# Binder edits against a DUF4258 domain protein

The target is a bacterial DUF4258 domain-containing protein, and the binder is a nanobody; residues are numbered sequentially along each chain.

Target sequence: MKPTVDGERIRAAVRQGRLQWHQHALERCLERGISREEIVDVLVKGEIIEVYGQDKPYPSCLMLYVAREVLHVIAALDDDAGICHVITAYRPDLEHFEPGFRKRRK

Starting binder sequence: QVQLVQSGGGLVQAGGSLRLSCAASVRIDNNYELGWYRQAPGKQRELVADIPKHGITLYADSGKGRFTISRDNAKNTVYLQMNRLKPEDTAVYYCHAAHSFNSGVGAWGQGTQVTVSS

Structure prediction before any mutation:
Amino acid sequence: MKPTVDGERIRAAVRQGRLQWHQHALERCLERGISREEIVDVLVKGEIIEVYGQDKPYPSCLMLYVAREVLHVIAALDDDAGICHVITAYRPDLEHFEPGFRKRRK
Amino acid sequence: QVQLVQSGGGLVQAGGSLRLSCAASVRIDNNYELGWYRQAPGKQRELVADIPKHGITLYADSGKGRFTISRDNAKNTVYLQMNRLKPEDTAVYYCHAAHSFNSGVGAWGQGTQVTVSS
């Protein structure tokens, strides 16, 4: 079985400076007032709440971290290169998620 | 490669509603980011609403509470429902679909004019 995304591999990539920011992610961060530092906190301190093992070219995951605000980050892991790719970030809401922001509403 | 064909739009009185449609030539699944943008005369194209890869529906402040982005996977179509339209919403509206890794093909619809008169 090929490795999927897990938190320790994401943290390792970040510690090694192997974090890739996609232009789309940077644009969304600016529009939503989410700093790069906040996203890094999600990658390092957050928990994976969903895994998308069939994503191409790399598997991805949804991560959650609660600090001043609750943030969701979608990240992909190029495990062979040890690179974590930041795909997007947003603030979840209770229209789409149950309290705690880990489980999607139907 | 991906082709997006838009429909809807037109002239409407302030306070009215329109629904824009955007049909894709290929299957659009959760691996795509979907969005609606608009461009008013003399302005840069701006995001109105999007659905990030595996994400939730998100809205720019200009349309928040009035606009709803949605998708119908069976029809391979993305919609923008616009309610309580204002003259300031007058613009050409474009749908956009892109796979996250810029292998890296984003596609734009042809654009549709929305004109809101007072």

Every structure here is a computed model, and every reported effect on binding rests on a computational score of the interface, not on an experiment.

## Step 1: G55I and L58F

The starting design served as the first current lead. Both edits fell in CDR2. Binder G55, which has no side chain, made only slight contact with target I74, Y90 and R104. Binder L58 lay against target R32 and Y90. The edits put a branched hydrophobic residue at 55 and a larger aromatic one at 58.

With G55I and L58F together, the binder was predicted to bind the target much less strongly. The model no longer settled on a trustworthy placement, so no new contacts can be read from it. The added bulk may have been hard to fit, but the two edits cannot be separated. Neither was kept.

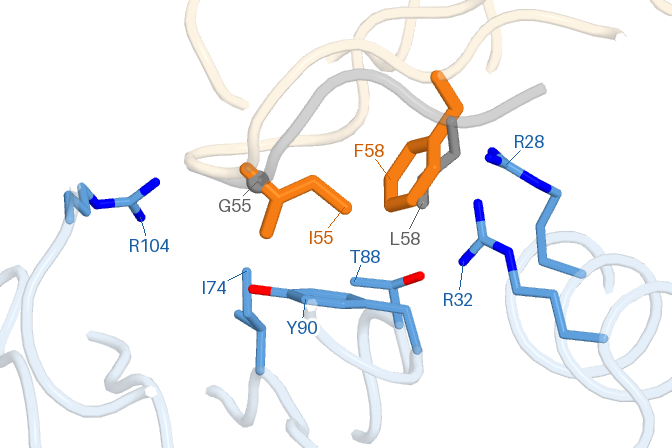
Close-up of G55I and L58F, with the old side chains in gray, the new ones in orange and target residues including R32, Y90 and R104 in blue. Only one of the repeated predictions is pictured each time, with dashes for its possible hydrogen bonds; the text goes by what most predictions agree on, which may be fewer bonds.

## Step 2: P52T

Binder P52, in CDR2, rested against target T88. The edit replaced its nonpolar ring with a small polar side chain.

My read on P52T, from the prediction, was a probable gain in affinity. T52 itself did little: it lost T88 and only grazed target Y90. The new contacts appeared nearby, where binder H54 reached target I74, I56 reached R104 and A98 met H24. The gain may therefore owe more to these neighbors than to T52's own contacts. P52T was carried forward.

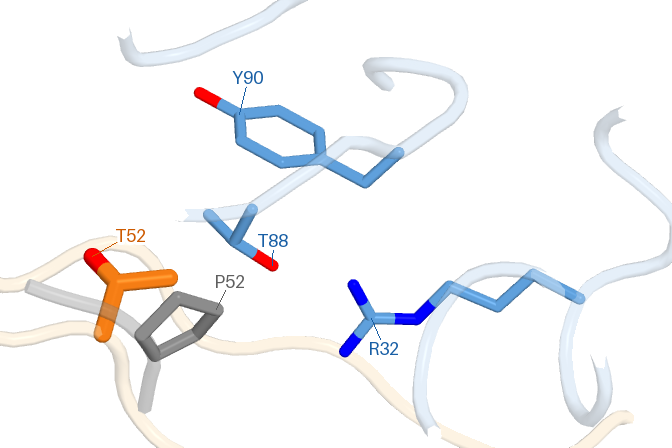
Close-up of P52T with target residues R32, T88 and Y90.

## Step 3: K53I and H54S

These edits changed two adjacent CDR2 residues. Binder K53 formed a salt bridge with target D55. Binder H54 touched target Y52, D55 and I74, hydrogen-bonded to D55, and made a backbone hydrogen bond to R104.

When K53I and H54S were examined together, predicted binding to the target was diminished. The binder shifted on the surface. I53 only brushed target I74, while S54 formed hydrogen bonds to Y90 and R104 and touched Y90 and F97. Binder I56 lost F97 and R104, and T57 lost its hydrogen bond to H96. Binder D29 now sat near target D55, and N30 touched Y52. A likely factor is charge: an attractive lysine opposite target D55 was gone, and a repulsive aspartate had moved close. The current lead stayed as it was.

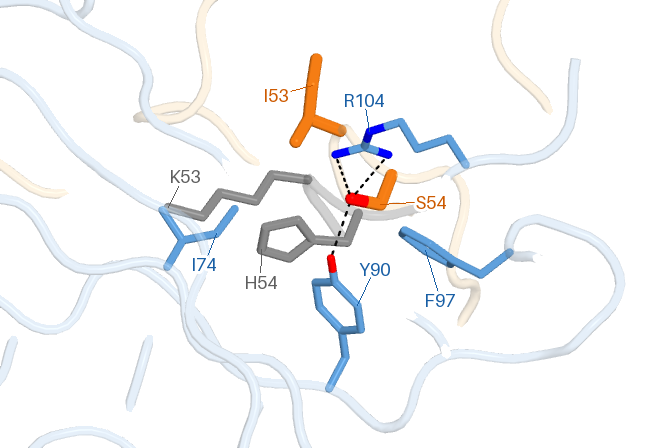
Close-up of K53I and H54S, with the old binder laid onto the new pose and target residues I74, Y90, F97 and R104.

## Step 4: H54L, I56W and L58M

All three edits were in CDR2. Binder H54 still had its contacts with target Y52, D55, I74 and R104. I56 lay against Y90, H96, F97 and R104, and L58 against Y90. The edits removed a polar ring at 54, introduced a large aromatic one at 56 and exchanged one nonpolar chain for another at 58.

The binder bearing H54L, I56W and L58M underperformed the current lead by a wide margin in predicted binding. Its placement on the target could not be modelled reliably, leaving no new contacts to compare. Losing the polar histidine and adding bulk at 56 are both plausible causes, but this step does not separate them. None of the edits was kept.

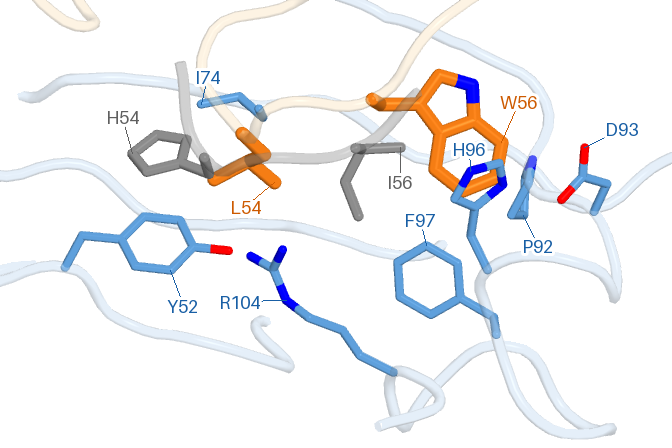
Close-up of H54L and I56W with target residues including Y52, I74, H96, F97 and R104.

## Step 5: I56V and F101Y

Binder I56, in CDR2, touched target Y90, H96, F97 and R104. Binder F101, in CDR3, lay against P57, Y58, A76, H85 and I87. The first edit slightly shortened a nonpolar side chain; the second added a hydroxyl to an aromatic ring.

Together, I56V and F101Y likely made the binder tighter than the current lead, according to the prediction. V56 kept Y90, H96 and F97 but lost R104. Y101 gained H22 and lost A76, holding its other contacts. The added hydroxyl may suit a patch that mixes polar and nonpolar residues, though the pair was tested only together. Both edits were carried forward.

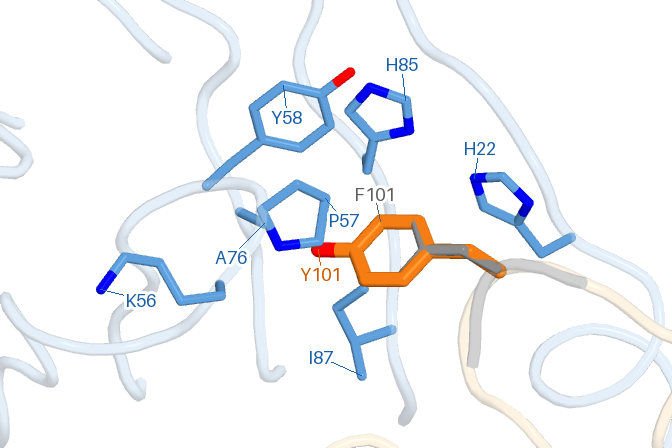
Close-up of F101Y with target residues including H22, P57, Y58, H85 and I87.

## Step 6: G55K and L58R

Binder G55 now made slight contact with target H96 and R104, and L58 lay against Y90. Both CDR2 edits introduced a long, positively charged side chain.

For G55K with L58R, predicted binding deteriorated relative to the current lead. K55 still made only slight contact with H96 and R104. R58 touched Y90 and R32, but it placed one positive charge near another at R32. That repulsion is a reasonable explanation, although K55 may have contributed. The current lead was unchanged.

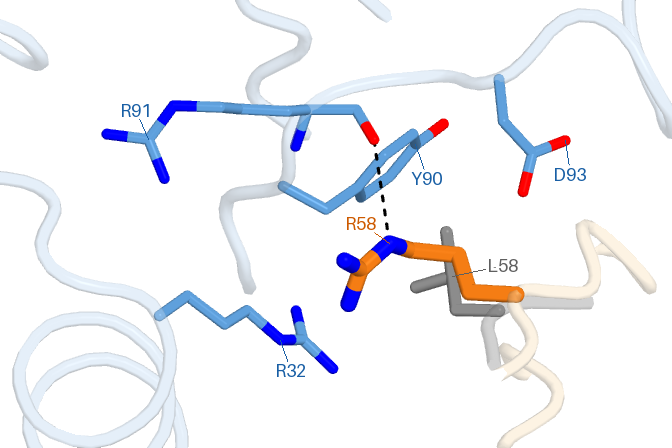
Close-up of L58R with target residues R32, Y90, R91 and D93.

## Step 7: E33Q, H54V and Y101I

These edits spanned all three CDRs. Binder E33, in CDR1, hydrogen-bonded to target H24 and touched H24 and T88. H54 kept its contacts with Y52, D55, I74 and R104, while Y101 covered H22, P57, Y58, H85 and I87. The edits removed a negative charge, a polar ring and an aromatic ring, respectively.

Edited this way, the binder was predicted to bind the target much less strongly. No dependable placement emerged from the model. Each edit removed a chemical feature that had been in contact with the target, but nothing here shows which loss mattered most. All three were dropped.

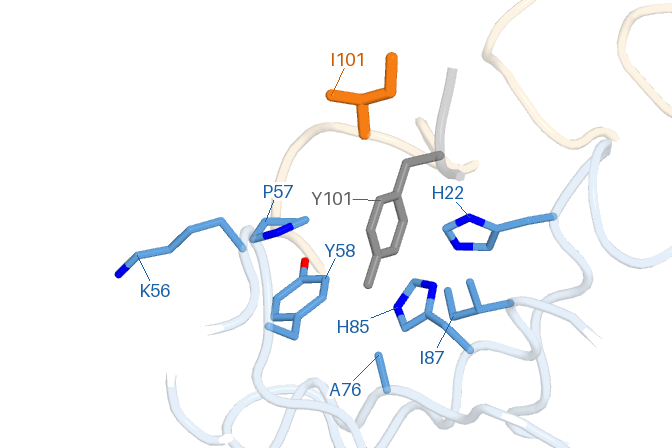
Close-up of Y101I with target residues including H22, P57, Y58, H85 and I87.

## Step 8: L58I, Y59W and Y101V

Binder L58 touched target Y90, and its CDR2 neighbor Y59 made slight contact with E95. In CDR3, Y101 covered H22, P57, Y58, H85 and I87. The edits reshaped a nonpolar side chain, enlarged an aromatic one and replaced the tyrosine with a small nonpolar residue.

My read on the trio, again from the prediction, was a probable large loss in affinity. I58 touched both R32 and Y90, and W59 gained a hydrogen bond to E95. V101, however, touched only P57, apart from a backbone hydrogen bond to H22. Binder N31 lost its hydrogen bond to the backbone of target K56, K64 lost E95, and S103 exchanged a hydrogen bond to Q23 for one to H22. Valine's smaller size probably explains the reduced coverage at 101, but the overall loss belongs to the combination. None of the edits was kept.

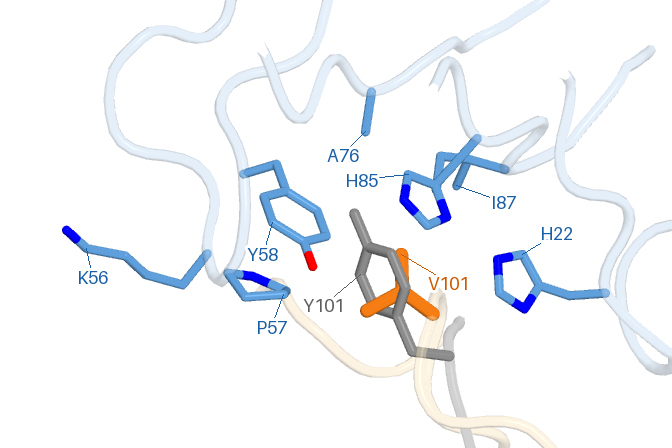
Close-up of Y101V with target residues including H22, P57, Y58, H85 and I87.

## Step 9: T57L

Binder T57, in CDR2, touched target H96 and hydrogen-bonded to it through both side chain and backbone. Leucine is larger and cannot form the side-chain hydrogen bond.

When T57L was examined alone, predicted binding was essentially unaffected. L57 still touched H96, but both hydrogen bonds were gone; binder L47 gained contact with R28. Greater nonpolar contact may have offset the lost polar interactions. With no clear gain, T57 stayed in the current lead.

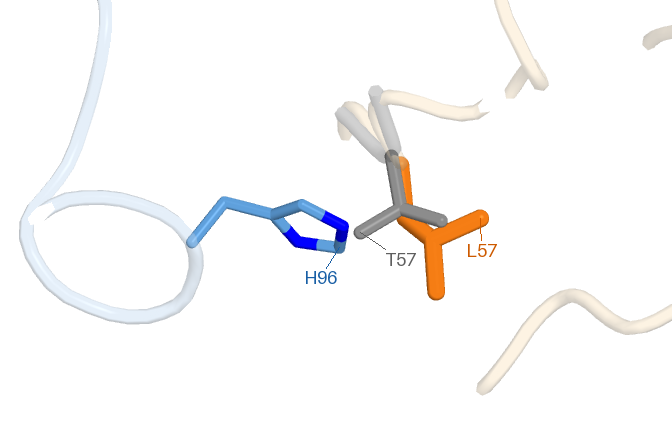
Close-up of T57L with target residue H96.

## Step 10: G55S and H99V

Binder G55 made slight contact with target H96 and R104, and H99, in CDR3, made slight contact with H24. One edit added a small polar side chain; the other replaced a polar ring with a nonpolar group.

The binder bearing G55S and H99V underperformed the current lead in predicted binding. S55 had the same slight contacts as glycine, while V99 had no steady contact with the target. Binder Y101 gained A76, but H54 lost I74, K64 lost E95 and S103 lost its hydrogen bond to Q23. These scattered losses fit a weaker interface without showing which edit caused it. The current lead was unchanged.

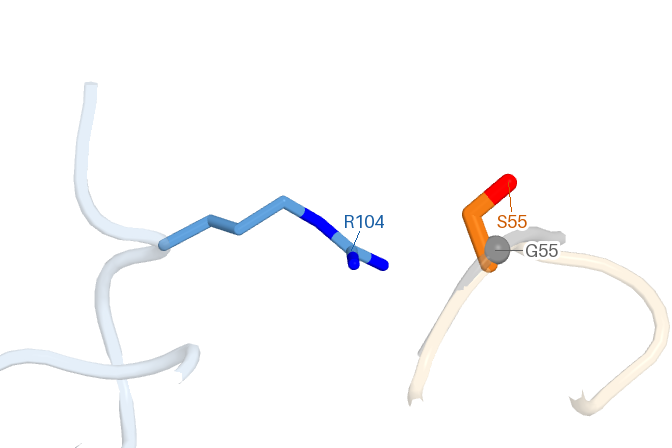
Close-up of G55S with target residue R104.

## Step 11: N31L

Binder N31, in CDR1, used its side chain to hydrogen-bond to the backbone of target K56. Leucine is similar in size but has no polar group to take over that role.

N31L likely made the binder much looser than the current lead, by prediction. L31 had no steady contact with the target. Binder V56 also lost H96, S100 lost I87 and S103 lost its hydrogen bond to Q23. Because this was a single edit, the predicted loss can be assigned to it, and the missing polar side chain is the simplest explanation. N31 was retained.

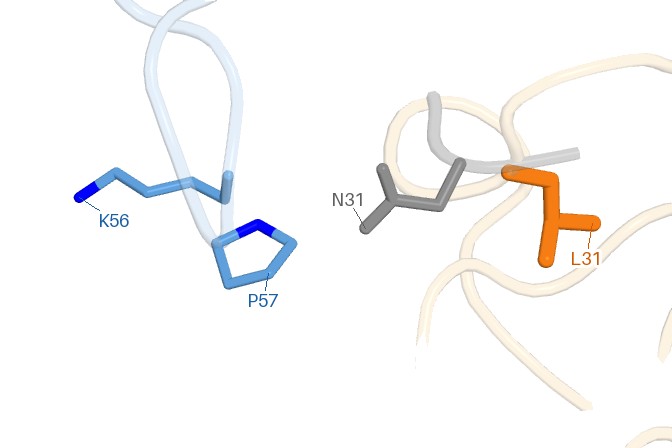
Close-up of N31L with target residues K56 and P57.

## Step 12: H54L

This step tested H54L on its own. Binder H54 touched target Y52, D55 and I74, hydrogen-bonded to D55, and made a backbone hydrogen bond to R104.

For H54L, predicted binding deteriorated sharply versus the current lead. L54 kept Y52, I74 and the backbone hydrogen bond to R104, and added L62. It lost all listed contact with target D55. Binder L47, K53 and L58 gained contacts with E31, I74 and R32, while K64 lost E95 and S103 lost Q23. Extra nonpolar contact evidently did not compensate in the prediction, probably because leucine cannot replace histidine's polar interaction with D55. H54 was retained.

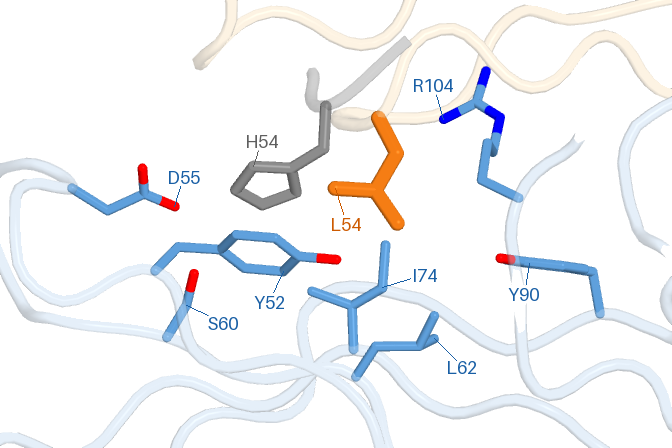
Close-up of H54L with target residues including Y52, D55, L62, I74 and R104.

## Step 13: D50E, S100T and Y101A

Binder D50, in CDR2, formed salt bridges with target R28 and R32. In CDR3, S100 touched I87 and Y101 covered H22, P57, Y58, H85 and I87. The first two edits were conservative; the third removed nearly the whole tyrosine side chain.

With these edits, the binder was predicted to bind the target much less strongly. E50 kept both salt bridges, and T100 kept I87 while adding a backbone hydrogen bond to H22. A101 retained only P57. Elsewhere, binder N31 touched K56, but Y37 lost a hydrogen bond to E31, K64 lost E95 and S103 lost its hydrogen bond to Q23. Alanine's small size is the most visible likely cause, though the three edits were not separated. None was kept.

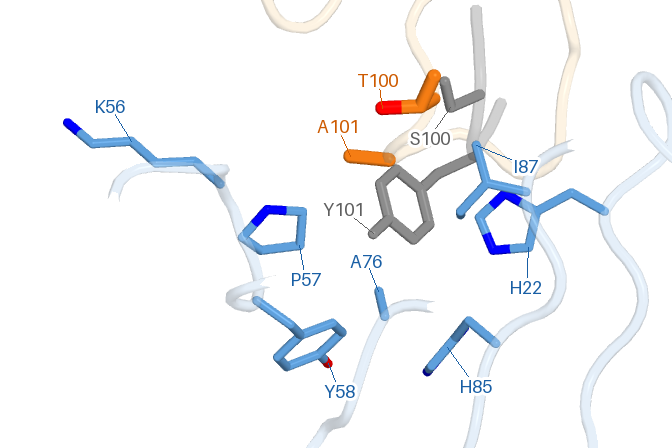
Close-up of S100T and Y101A with target residues including H22, P57, Y58, H85 and I87.

## Step 14: Y101W

Binder Y101 was edited alone, exchanging one aromatic side chain for a larger one. The tyrosine touched target H22, P57, Y58, H85 and I87.

My read on Y101W was probably no real difference in predicted affinity. W101 kept all five contacts and added A76. In exchange, binder Y37 lost a hydrogen bond to R28, A98 lost H24 and S100 lost I87. The wider aromatic surface may have been balanced by those losses. Y101 stayed in the current lead.

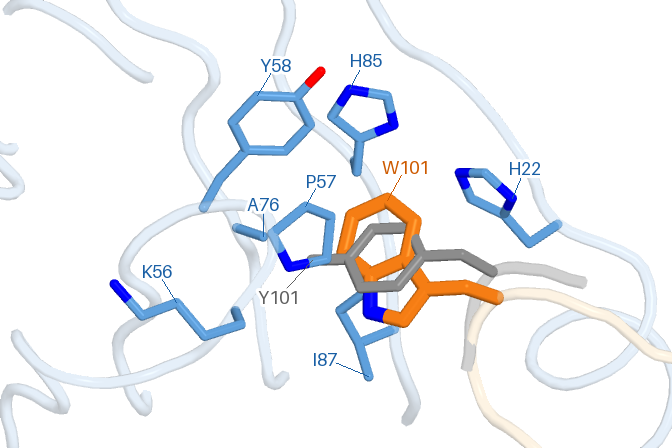
Close-up of Y101W with target residues including H22, P57, Y58, A76, H85 and I87.

## Step 15: V56Y and Y101N

Binder V56, in CDR2, touched target Y90, H96 and F97, and Y101 covered its usual CDR3 patch from H22 to I87. The edits put a bulky aromatic residue at 56 and removed the aromatic ring at 101.

When V56Y and Y101N were examined together, predicted binding was greatly diminished. The model gave no reliable placement from which to read contacts. Crowding at 56 and the lost ring at 101 are both possible reasons, and the step cannot choose between them. The current lead was unchanged.

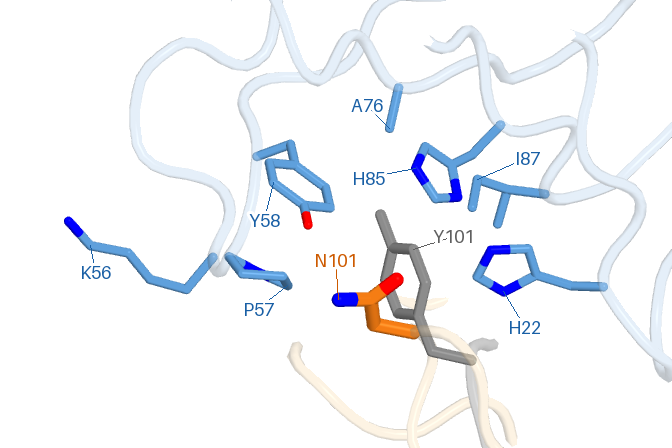
Close-up of Y101N with target residues including H22, P57, Y58, H85 and I87.

## Step 16: S100A and Y101P

These neighboring CDR3 edits removed a hydroxyl at 100 and replaced an aromatic ring with proline at 101. Binder S100 touched target I87; Y101 touched H22, P57, Y58, H85 and I87.

The binder bearing S100A and Y101P underperformed the current lead by a wide margin in predicted binding. Yet A100 still touched I87, and P101 still reached all five of tyrosine's target residues. Binder E33 gained contact with R28, while Y37 lost a hydrogen bond to E31, H54 lost I74 and K64 lost E95. These modest changes do not fully explain so large a predicted loss. Neither edit was kept.

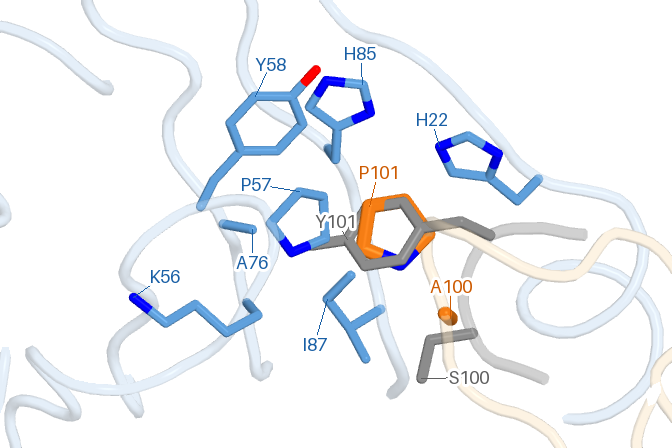
Close-up of S100A and Y101P with target residues including H22, P57, Y58, H85 and I87.

## Step 17: T52L, G55D and V56I

All three edits were in CDR2. Binder T52 only grazed target Y90, G55 made slight contact with H96 and R104, and V56 touched Y90, H96 and F97. The edits added a nonpolar side chain at 52 and a negative charge at 55, and restored the original isoleucine at 56.

Together, T52L, G55D and V56I likely made the binder tighter than the current lead, by prediction. L52 now lay firmly against Y90. Binder D55 kept only slight contacts with H96 and R104, while I56 touched Y90 and R104. K53 gained I74, but H54 lost it, T57 lost its backbone hydrogen bond to H96 and S103 lost its hydrogen bond to Q23. L52's larger nonpolar surface may have helped, though the credit remains shared. All three edits were carried forward.

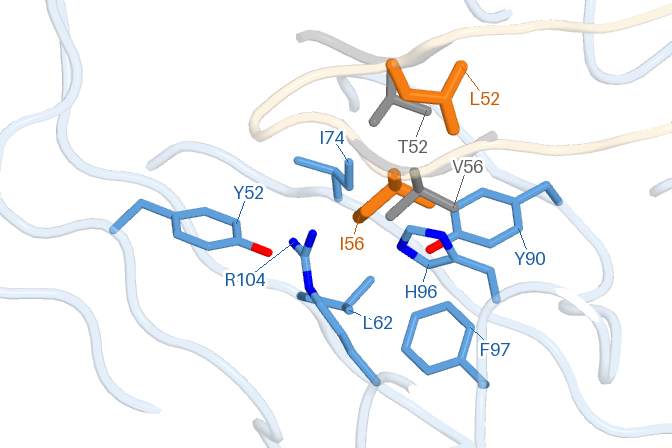
Close-up of T52L and V56I with target residues including Y52, I74, Y90, H96 and R104.

## Step 18: E33Y, D50Y and H54W

In the current lead, binder E33 formed a salt bridge with target R32, touched R28 and hydrogen-bonded to T88. D50 also formed a salt bridge with R32. H54 touched Y52 and D55, hydrogen-bonded to D55 and made a backbone hydrogen bond to R104. The edits replaced all three residues with large aromatic ones.

For this trio, predicted binding deteriorated sharply versus the current lead. The model found no placement it could support. Removing two negative charges that faced arginine is a plausible reason, but H54W may have contributed as well. None of the edits was kept.

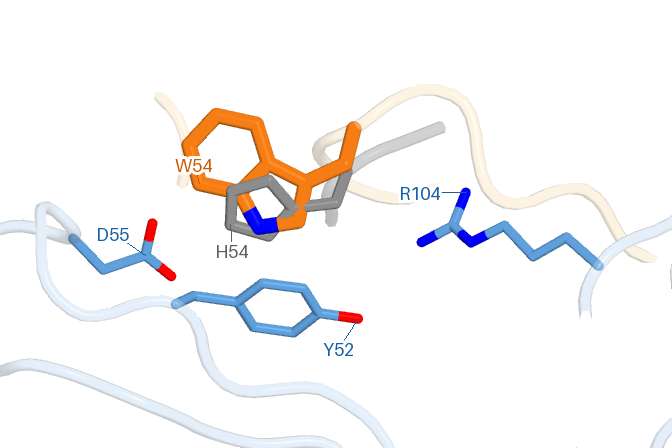
Close-up of H54W, with the variant laid onto the earlier design's pose and target residues Y52, D55 and R104.

## Final design

The lead from step 17 remained the best design overall, with predicted binding far stronger than that of the starting binder. It differs from the start by P52L, G55D and F101Y; position 56 returned to isoleucine.

Final binder sequence: QVQLVQSGGGLVQAGGSLRLSCAASVRIDNNYELGWYRQAPGKQRELVADILKHDITLYADSGKGRFTISRDNAKNTVYLQMNRLKPEDTAVYYCHAAHSYNSGVGAWGQGTQVTVSS

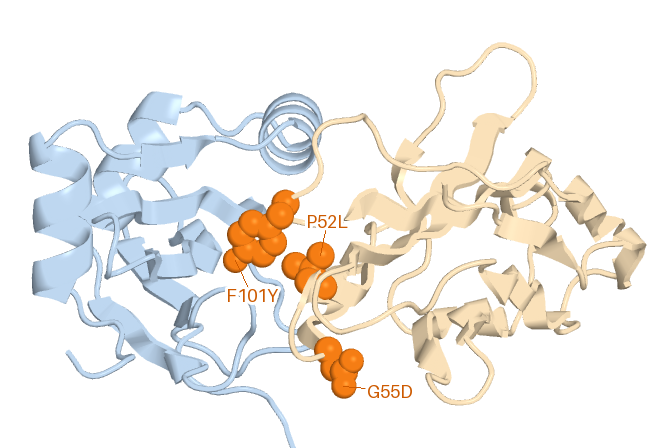
The whole final complex, with the target in pale blue, the binder in pale orange and the side chains that differ from the start as orange spheres.

## What this target wants from a binder

The predictions favor a polar side chain at binder position 31 and histidine at 54. Single edits to leucine at either position brought large predicted losses. N31 reaches the backbone of target K56, and H54 interacts with target D55. Serine, valine and tryptophan at 54 also appeared only in weaker designs, always with other edits. A positive charge at binder K53 suits target D55, although its removal was tested only alongside H54S.

At position 101, the predictions favor an aromatic side chain over target H22, P57, Y58, H85 and I87. Tyrosine and tryptophan performed alike, and phenylalanine served the starting design. Isoleucine, valine, alanine, asparagine and proline all came with large predicted losses, but never alone. Proline's case also warns that keeping the same contacts does not guarantee the same predicted strength.

Negative charges at binder positions 33 and 50 suit target R28 and R32. That lesson rests mainly on charge and the modelled contacts, since neither position was tested alone. Even D50E, which kept its salt bridges, appeared in a much weaker combination.

Along the rest of CDR2, medium-sized nonpolar side chains look suitable near target Y90. Leucine at 52 and isoleucine or valine at 56 occurred in improved designs, while tryptophan and tyrosine at 56 occurred only in failed combinations. Threonine also improved on proline at 52 when tested alone. Leucine remains the favored choice at 58; arginine there risks repulsion from target R32, and the other replacements were never isolated. Position 57 tolerated either threonine or leucine. At 55, aspartate was part of an improved combination, whereas isoleucine, lysine and serine were not, so its own value remains uncertain.

Overall, the predictions favor keeping the polar and charged contacts around target D55, K56, R28 and R32, with an aromatic residue at 101 and moderate nonpolar bulk beside Y90. They advise against exchanging those polar contacts for nonpolar surface, placing positive charge near R32, or crowding CDR2 with large aromatic residues.